# Redesigning an antibody against a pyridoxamine 5'-phosphate oxidase domain protein

The surface this antibody Fv covers is a stretch of helices and loops, with a little neighboring strand, where acidic side chains lie among aromatic and aliphatic ones. It belongs to a pyridoxamine 5'-phosphate oxidase N-terminal domain-containing protein from Bacteria candidate phyla.

Target sequence: MALNKSEITKLLSKEQLVYIATVKQNGNPHIAPIWFVYHQGKIYFETDKTTVKFGNIKRHNRIALCFSGKPGYIIEGSVEWWVEKEAPVPFRKLLWEKYGKDMDDSYITEKTYIFEVIPEKEMSWHYAPGWD

Starting antibody: VH: QVQLVQSGAEVKKPGASVKVSCKASGYDFDEYLMHWVRQAPGQGLEWMGRIILEFDSIKYAPRLQDRVTMTRDTSTSTVYMELSSLRSEDTAVYYCARIAYPGPDYWGQGTTVTVSS VL: DVVMTQSPLSLPVTLGQPASISCKSSQSVVNRRGKTLLNWFQQRPGQSPRRLIYWLSNRDSGVPDRFSGSGSGTDFTLKISRVEAEDVGVYYCMQGLKGLYTFGQGTRLEIK

Co-folded model of the target and the binder:
């Protein structure tokens, strides 16, 4: 069965990684683990301008997200992004509240870009009992 | 221009406390981190802790965490480091530092604390 | 705690010659974004410390290009391509993993 909104909110509020897929210039897939925040029904993440995923997104604004938690959840879509000071959310505060004990101070810089996920397709499912 | 000006030298007896101030000017005080670093005579640098001013979030060196307290007063753009239960080994120059990424970093002039009986 | 071990502890160098300072960490100092959280500081005699290099290889503004940082994982090097008289002082590496910082013990650079 697909997840309801309450189940999705619980999943996205957990301290977990999400795996982001992007498309390289040669068409090959790229995948990386990232942290994310869930705020006012929207998913945000960050990366700096030197990363492979940032370059991939700039060339071809398509992503897929596979959440590492359970139950299963996958998003396909695109992103909108800003330099941190221009972002529509207090991203550093939200990230600190979610992951702060595991953060180093490089996550508190002015050089990162904040990405809002724009979902176009979503897939979700429950795992069979005992598959946890 | 960015400046960090520290309080003057202190002489203390073992078991006392010392509170060193660091007044910042020339930048947005709340947008940066402030570190405290000390250096015993003839020795290397020892990190004591840092405060993230935006979130009032503090981390201390584990060896000092039971004795060090960092606070701030935003109205005066000042951070404080208090070290309690002083020992002769705490004799050092104490620095505040604004260390950012990218830089440059800025350091106070240092405050000499002497602990002697 | 992450331990930072520098070598050599004392480095006499002929003016105009290169110098190389090693720093080793007891564990990786690479964060989840792939940044190497290793910095280099200089302390000239009688002065407060000054950062030269942040996050492995990034020179701060105003630091001469004769200074460079390199390394991987747990092994790091600060190089000075041509030592000048003003380079006399003590050099420290520092790591910042999880917002907890530790310095190496320092390397004293002297002109022979």
């Amino acid at each position: 069965m697909a997840l309801n909104k309450s189940e999705i909110t619980k999943l996205l509020s957990k301290e977990q990684l999400v795996y982001i897929a992007t498309v390289k210039q040669n068409g090959n897939p790229h995948i990386a683990p990232i942290w994310f925040v869930y705020h006012q029904g929207k998913i945000y993440f960050e990366t700096d301008k030197t990363t492979v995923k940032f370059g991939n997104i700039k060339r071809h604004n398509r992503i897929a997200l596979c959440f590492s938690g359970k139950p299963g959840y996958i998003i396909e879509g695109s992103v909108e992004w800003w330099v941190e000071k221009e972002a529509p959310v207090p991203f550093r505060k939200l990230l600190w509240e979610k992951y702060g004990k595991d953060m180093d101070d490089s996550y508190i810089t002015e050089k990162t870009y904040i990405f809002e996920v724009i979902p176009e397709k979503e897939m979700s499912w429950h795992y069979a009992p005992g598959w946890d | 221009q960015v400046q960090l000006v520290q309080s003057g030298a202190e002489v203390k007896k073992p078991g006392a406390s010392v509170k060193v101030s660091c007044k910042a000017s020339g930048y947005d005080f709340d947008e940066y981190l402030m570190h405290w670093v000390r250096q015993a005579p003839g020795q290397g640098l020892e990190w004591m802790g840092r405060i993230i001013l935006e979130f009032d979030s503090i981390k201390y060196a584990p060896r000092l965490q039971d004795r060090v307290t960092m606070t701030r007063d935003t109205s005066t753009s000042t951070v404080y480091m208090e070290l309690s239960s002083l020992r002769s080994e705490d004799t050092a120059v104490y620095y505040c530092a604004r260390i950012a990424y990218p830089g440059p970093d800025y350091w106070g002039q240092g405050t000499t604390v002497t602990v002697s009986s | 705690d992450v331990v930072m071990t520098q070598s050599p502890l004392s480095l006499p160098v002929t003016l105009g010659q290169p110098a190389s300072i090693s720093c080793k960490s007891s564990q990786s100092v690479v964060n989840r974004r792939g940044k190497t959280l290793l910095n280099w500081f200089q302390q000239r005699p009688g002065q407060s410390p000054r950062r030269l290099i942040y996050w492995l290889s990034n020179r701060d503004s105003g630091v001469p290009d004769r200074f460079s940082g390199s390394g991987s994982g747990t092994d790091f090097t600060l190089k000075i391509s041509r030592v000048e008289a003003e380079d006399v002082g003590v050099y420290y590496c520092m790591q910042g993993l999880k917002g907890l910082y530790t310095f190496g013990q320092g390397t004293r650079l002297e002109i022979k």

Antibody residues are marked HC (heavy chain) or LC (light chain), and unmarked residues are the target's. Numbering runs sequentially along each chain. All structures and binding effects here are computed, not measured. Each step is compared with the reference, the best design so far.

1. What happens with HC Lys59Asp and LC Leu37Arg, where the lysine grazes Gly100, Lys101 and Met103 and the leucine rests against Asp104? The modelled interface deteriorates, and both swaps are dropped. Neither new side chain can be placed reliably, so the cause stays open.

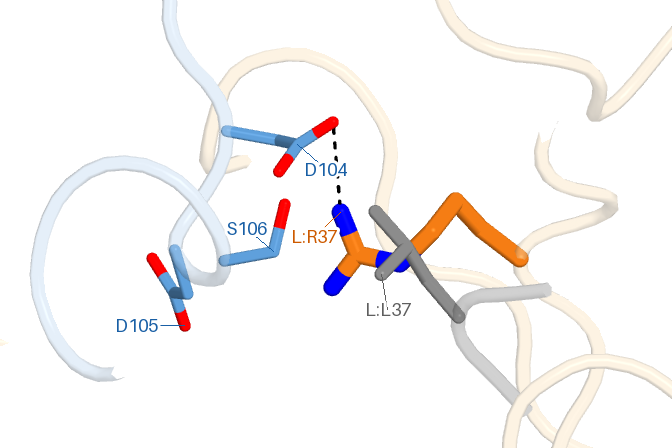
LC Leu37Arg, with the old side chain gray, the new one orange, and target Asp104, Asp105 and Ser106 blue. Each close-up shows one of several predicted models, with close polar atoms joined by dashes; the discussion ignores those that don't recur across predictions.

2. How does LC Gly99Arg fare, given that the glycine only brushes Met103, Asp104 and Asp105? It is predicted to be tolerated, and the reference stands. The arginine hydrogen-bonds to the Gly100 backbone, but LC Asn31 loses its bond to Ser106, perhaps an even trade.

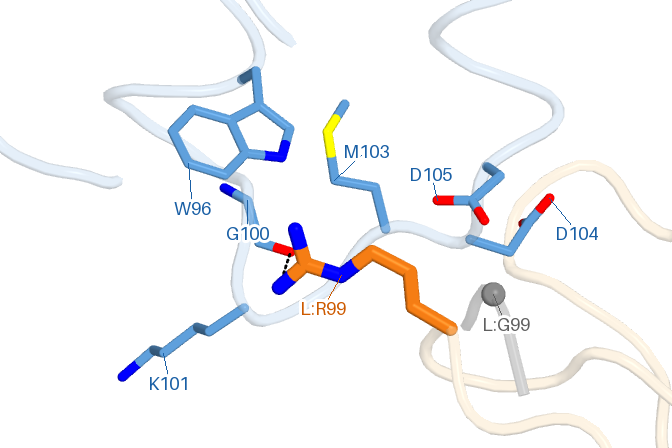
LC Gly99Arg with target Gly100, Met103, Asp104 and Asp105.

3. LC Asn31 lies against Asp104 and hydrogen-bonds to it and to Ser106, so what does LC Asn31Thr do? Predicted binding hardly changes, and the asparagine stays. Threonine still touches Asp104 but makes neither bond, while HC Leu33 gains contact with Thr109. Those bonds appear dispensable.

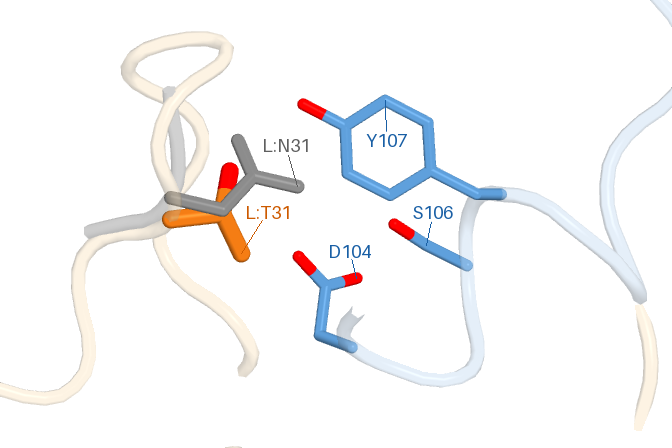
LC Asn31Thr with target Asp104, Ser106 and Tyr107.

4. What follows from HC Ser57Ala and LC Lys35Arg, replacing a serine against Trp96 and a lysine salt-bridged to Asp48? The modelled interaction gets stronger, and this becomes the reference. Alanine stays on Trp96, and arginine bridges both Asp48 and Glu110. Elsewhere, HC Lys59 bonds to the Gly100 backbone and LC Lys98 pairs with Asp102. A nonpolar methyl may suit the indole ring, and arginine's broad charged group can span two acids, but neither swap can be credited alone.

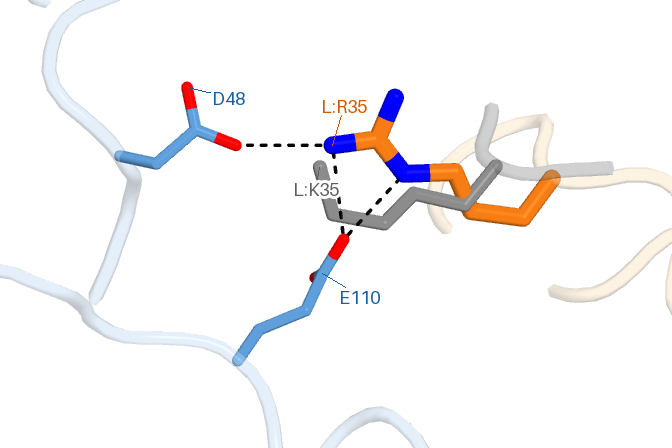
LC Lys35Arg with target Asp48 and Glu110.

5. What about HC Ala57Met and LC Leu37His, at positions touching Trp96 and Asp104 respectively? The pair is computed to be neutral and is not kept. Methionine reaches Lys93 as well as Trp96, histidine hydrogen-bonds to Asp104, and HC Glu54 pairs with Lys111. These gains may be offset, since LC Asn31 and LC Arg33 lose hydrogen bonds and the latter nears the like-charged Arg92.

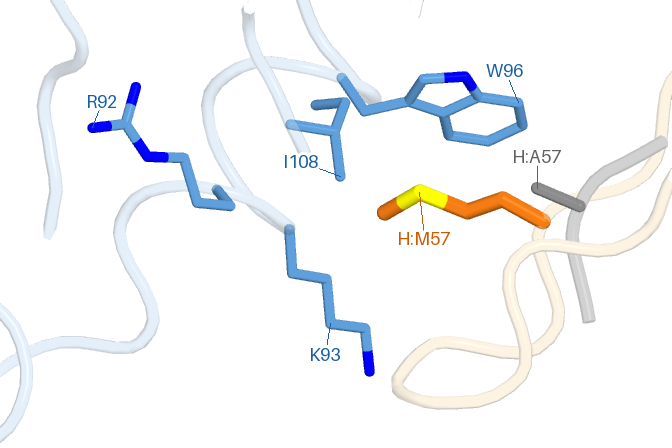
HC Ala57Met with target Arg92, Lys93, Trp96 and Ile108.

6. LC Arg35 bridges Asp48 and Glu110, and LC Gly99 now shares a backbone hydrogen bond with Met103. How do LC Arg35Phe and LC Gly99Tyr fare? Together they are predicted to be damaging and are discarded. Phenylalanine meets Ser106 but cannot form salt bridges. Tyrosine spreads over Trp96, Met103, Asp104, Asp105 and Ile108, while Asp105 leaves HC Arg50 and HC Leu33 for HC Tyr101 and LC Trp55. The lost charge pairs probably outweigh the added contact.

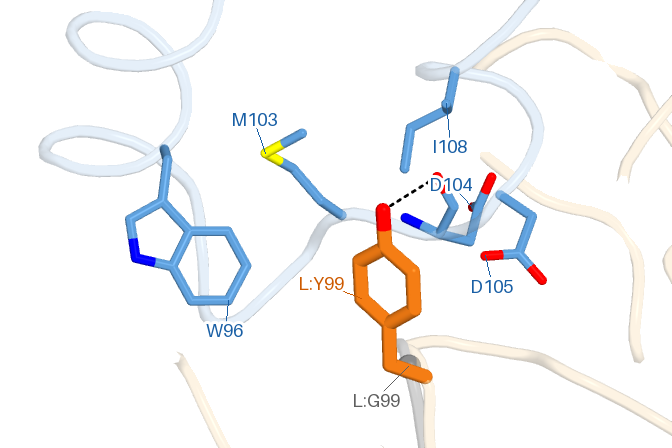
LC Gly99Tyr with target Trp96, Met103, Asp104, Asp105 and Ile108.

7. What comes of HC Phe55Tyr and HC Tyr101His, where the phenylalanine sits among Arg92, Lys93, Trp96 and Ile108 and the tyrosine touches Thr109? Expected affinity is about the same, so the reference holds. HC Tyr55 retains only Arg92 and Lys93, and the histidine's backbone bonds to Thr109, possibly in compensation.

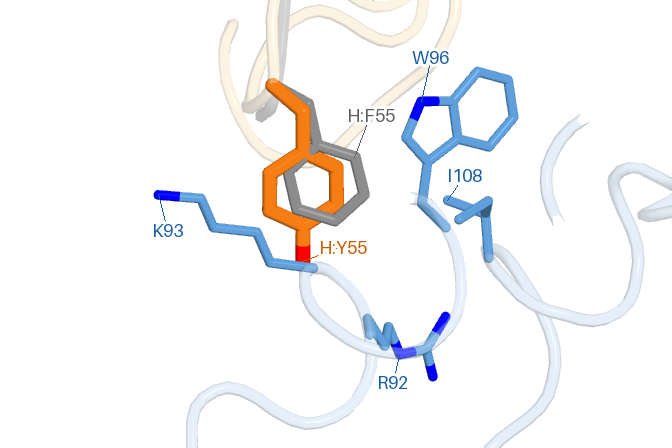
HC Phe55Tyr with target Arg92, Lys93, Trp96 and Ile108.

8. With HC Ala57 resting on Trp96, what does HC Ala57Val do? It is computed to be unfavorable, and alanine remains. Valine also touches Trp96, so the contacts offer no explanation. Since the longer methionine is tolerated in step 5, branching near the backbone is a likelier problem than size.

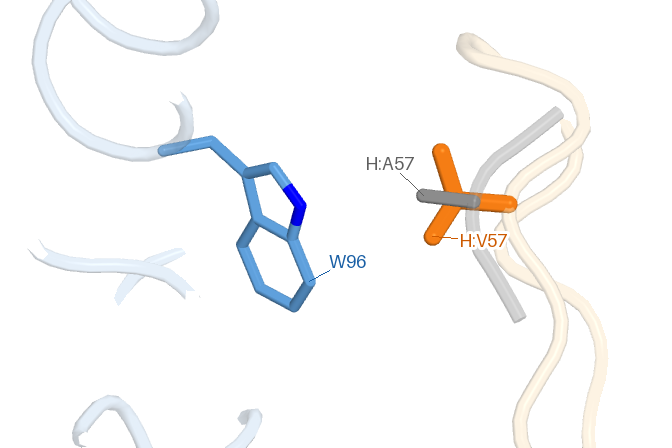
HC Ala57Val with target Trp96.

9. What if HC Ala57Val comes with HC Tyr101Ile, changing residues that touch Trp96 and Thr109 respectively? The modelled interaction gets weaker, and neither is kept. Valine stays on Trp96, while isoleucine scarcely reaches Thr109. Valine alone could explain the loss, leaving isoleucine's role uncertain.

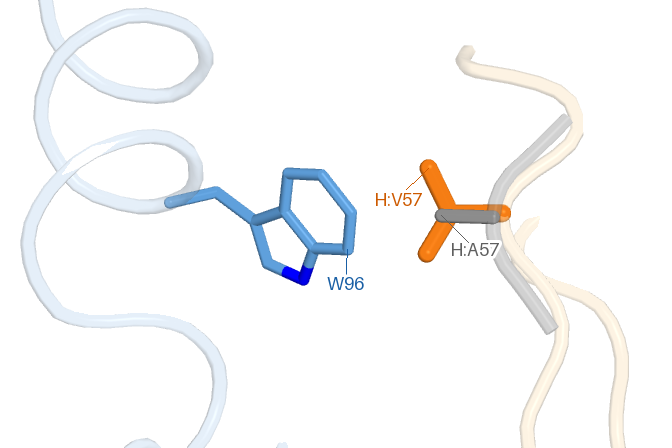
HC Ala57Val beside target Trp96.

10. LC Arg32 leans on Leu17 and Trp35, so how does LC Arg32Phe fare? This swap is expected to enhance affinity and joins the reference. The ring keeps both contacts and adds Pro33 and Ile34. This hydrophobic patch probably prefers a nonpolar partner to a charged one.

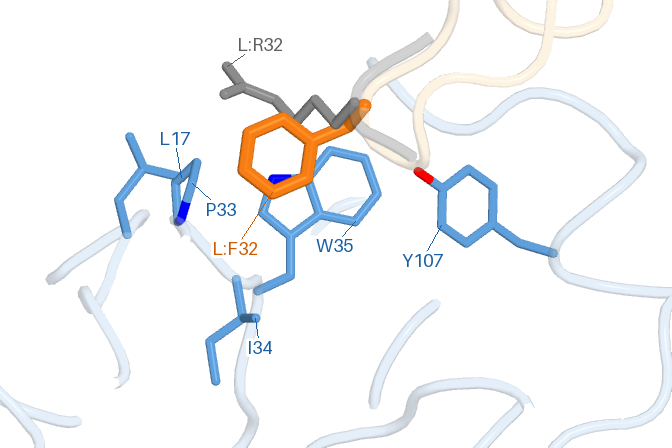
LC Arg32Phe with target Leu17, Pro33, Ile34 and Trp35.

11. What does HC Phe55Leu do to a position touching Arg92, Lys93, Trp96 and Ile108? The modelled interface holds level, and phenylalanine is retained. Leucine keeps Lys93 and Trp96, HC Lys59 gains Trp96 and the Met103 backbone, and LC Arg35 loses Asp48. An aromatic ring seems optional here.

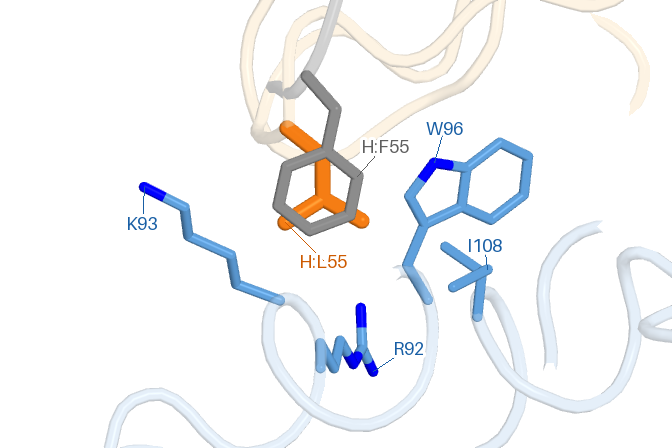
HC Phe55Leu with target Arg92, Lys93, Trp96 and Ile108.

12. HC Asp30 has no lasting target contact, and HC Tyr101 now bonds to Thr109 through its backbone. What do HC Asp30Thr and HC Tyr101Pro bring? They are predicted to be advantageous, and both are carried forward. Threonine finds no stable partner, proline keeps the backbone bond, and HC Lys59 gains Trp96 and the Met103 backbone. Those gains also appear in step 11 without net benefit, so contacts explain little. Proline may stiffen the loop, or removing a negative charge may help near an acidic surface.

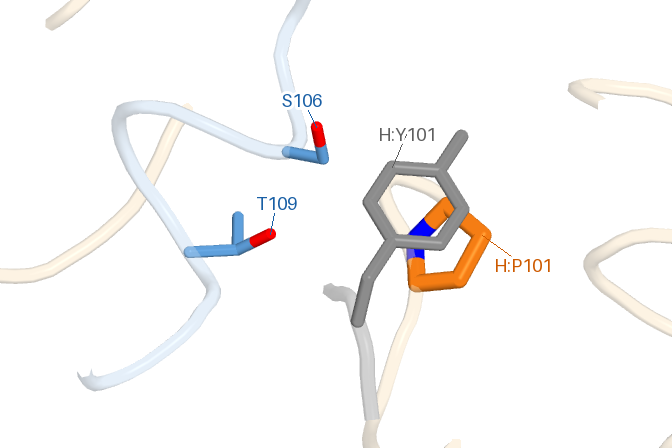
HC Tyr101Pro with target Ser106 and Thr109.

13. What results from HC Pro102Gln and LC Leu37Arg, with the proline against Thr109 and the leucine against Asp104? The modelled interface deteriorates sharply, and the reference is unchanged. Arginine forms a salt bridge with Asp104, but glutamine loses Thr109, which HC Pro101 now rests against. HC Lys59 also releases Trp96, Gly100 and Met103. LC Leu37Arg features in step 1 too and may fit poorly, though it is never tested alone.

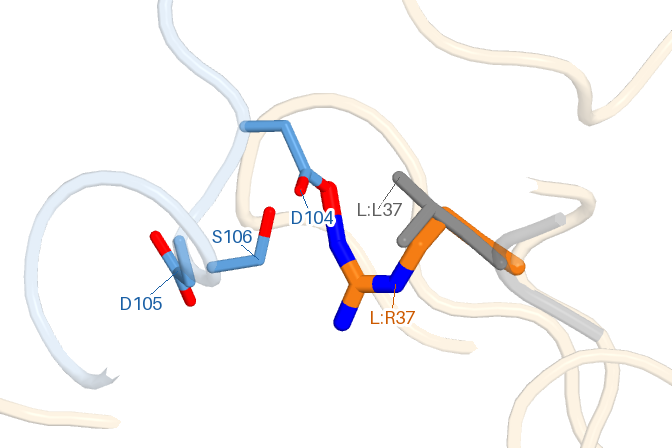
LC Leu37Arg with target Asp104, Asp105 and Ser106.

14. LC Phe32 covers Leu17, Pro33, Ile34 and Trp35, so what does LC Phe32Val do? It is predicted to be tolerated, without displacing the reference. Valine touches only Leu17 and Trp35, while LC Arg33 gains a bond to Ser106 and LC Arg35 settles against Glu110. Nonpolar character may matter more here than reach.

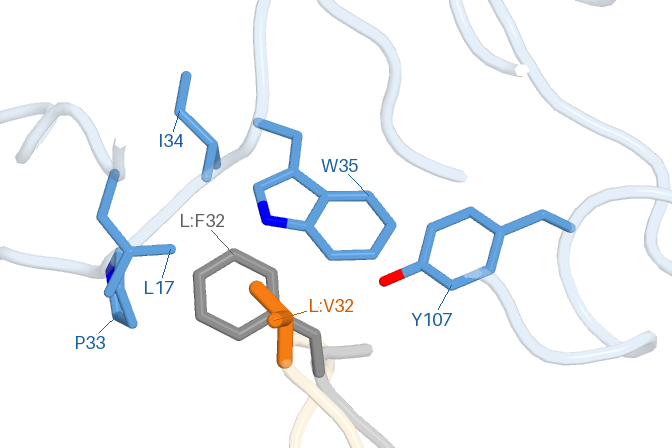
LC Phe32Val with target Leu17, Pro33, Ile34 and Trp35.

The best design comes from step 12 and carries HC Asp30Thr, HC Ser57Ala, HC Tyr101Pro, LC Arg32Phe and LC Lys35Arg. Its predicted binding is far better than the starting antibody's, with moderate confidence in the modelled interface.

Final antibody: VH: QVQLVQSGAEVKKPGASVKVSCKASGYDFTEYLMHWVRQAPGQGLEWMGRIILEFDAIKYAPRLQDRVTMTRDTSTSTVYMELSSLRSEDTAVYYCARIAPPGPDYWGQGTTVTVSS VL: DVVMTQSPLSLPVTLGQPASISCKSSQSVVNFRGRTLLNWFQQRPGQSPRRLIYWLSNRDSGVPDRFSGSGSGTDFTLKISRVEAEDVGVYYCMQGLKGLYTFGQGTRLEIK

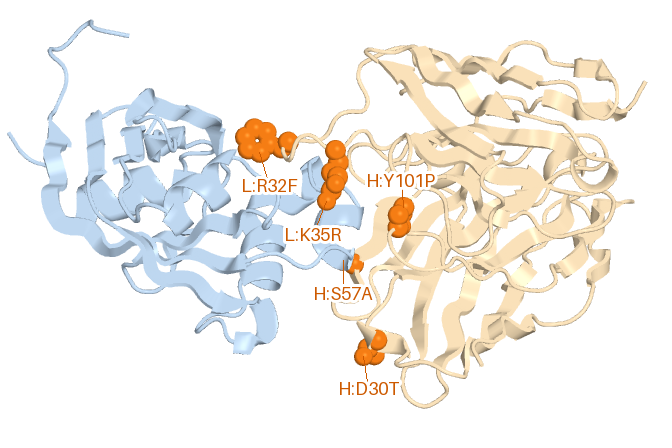
The final complex, with the target pale blue, the antibody pale orange and the changed side chains as orange spheres.

The predictions favor nonpolar side chains on the target's hydrophobic patches. That means phenylalanine or valine at LC 32 against Leu17 and Trp35, and, around Trp96, HC Ile52, phenylalanine or leucine at HC 55, and alanine at HC 57. They also favor basic partners for several acids: HC Arg50 for Asp105, LC Arg33 for Glu46 and Glu110, LC Arg35 for Glu110, and LC Lys98 for Asp102. HC Lys59 holds the target's backbone, and prolines at HC 101 and HC 102 meet Thr109. The models argue against valine at HC 57 and arginine at LC 32. On the weaker evidence of paired swaps, they also discourage arginine at LC 37, aspartate at HC 59, glutamine at HC 102, and aromatic rings at LC 35 and LC 99 together.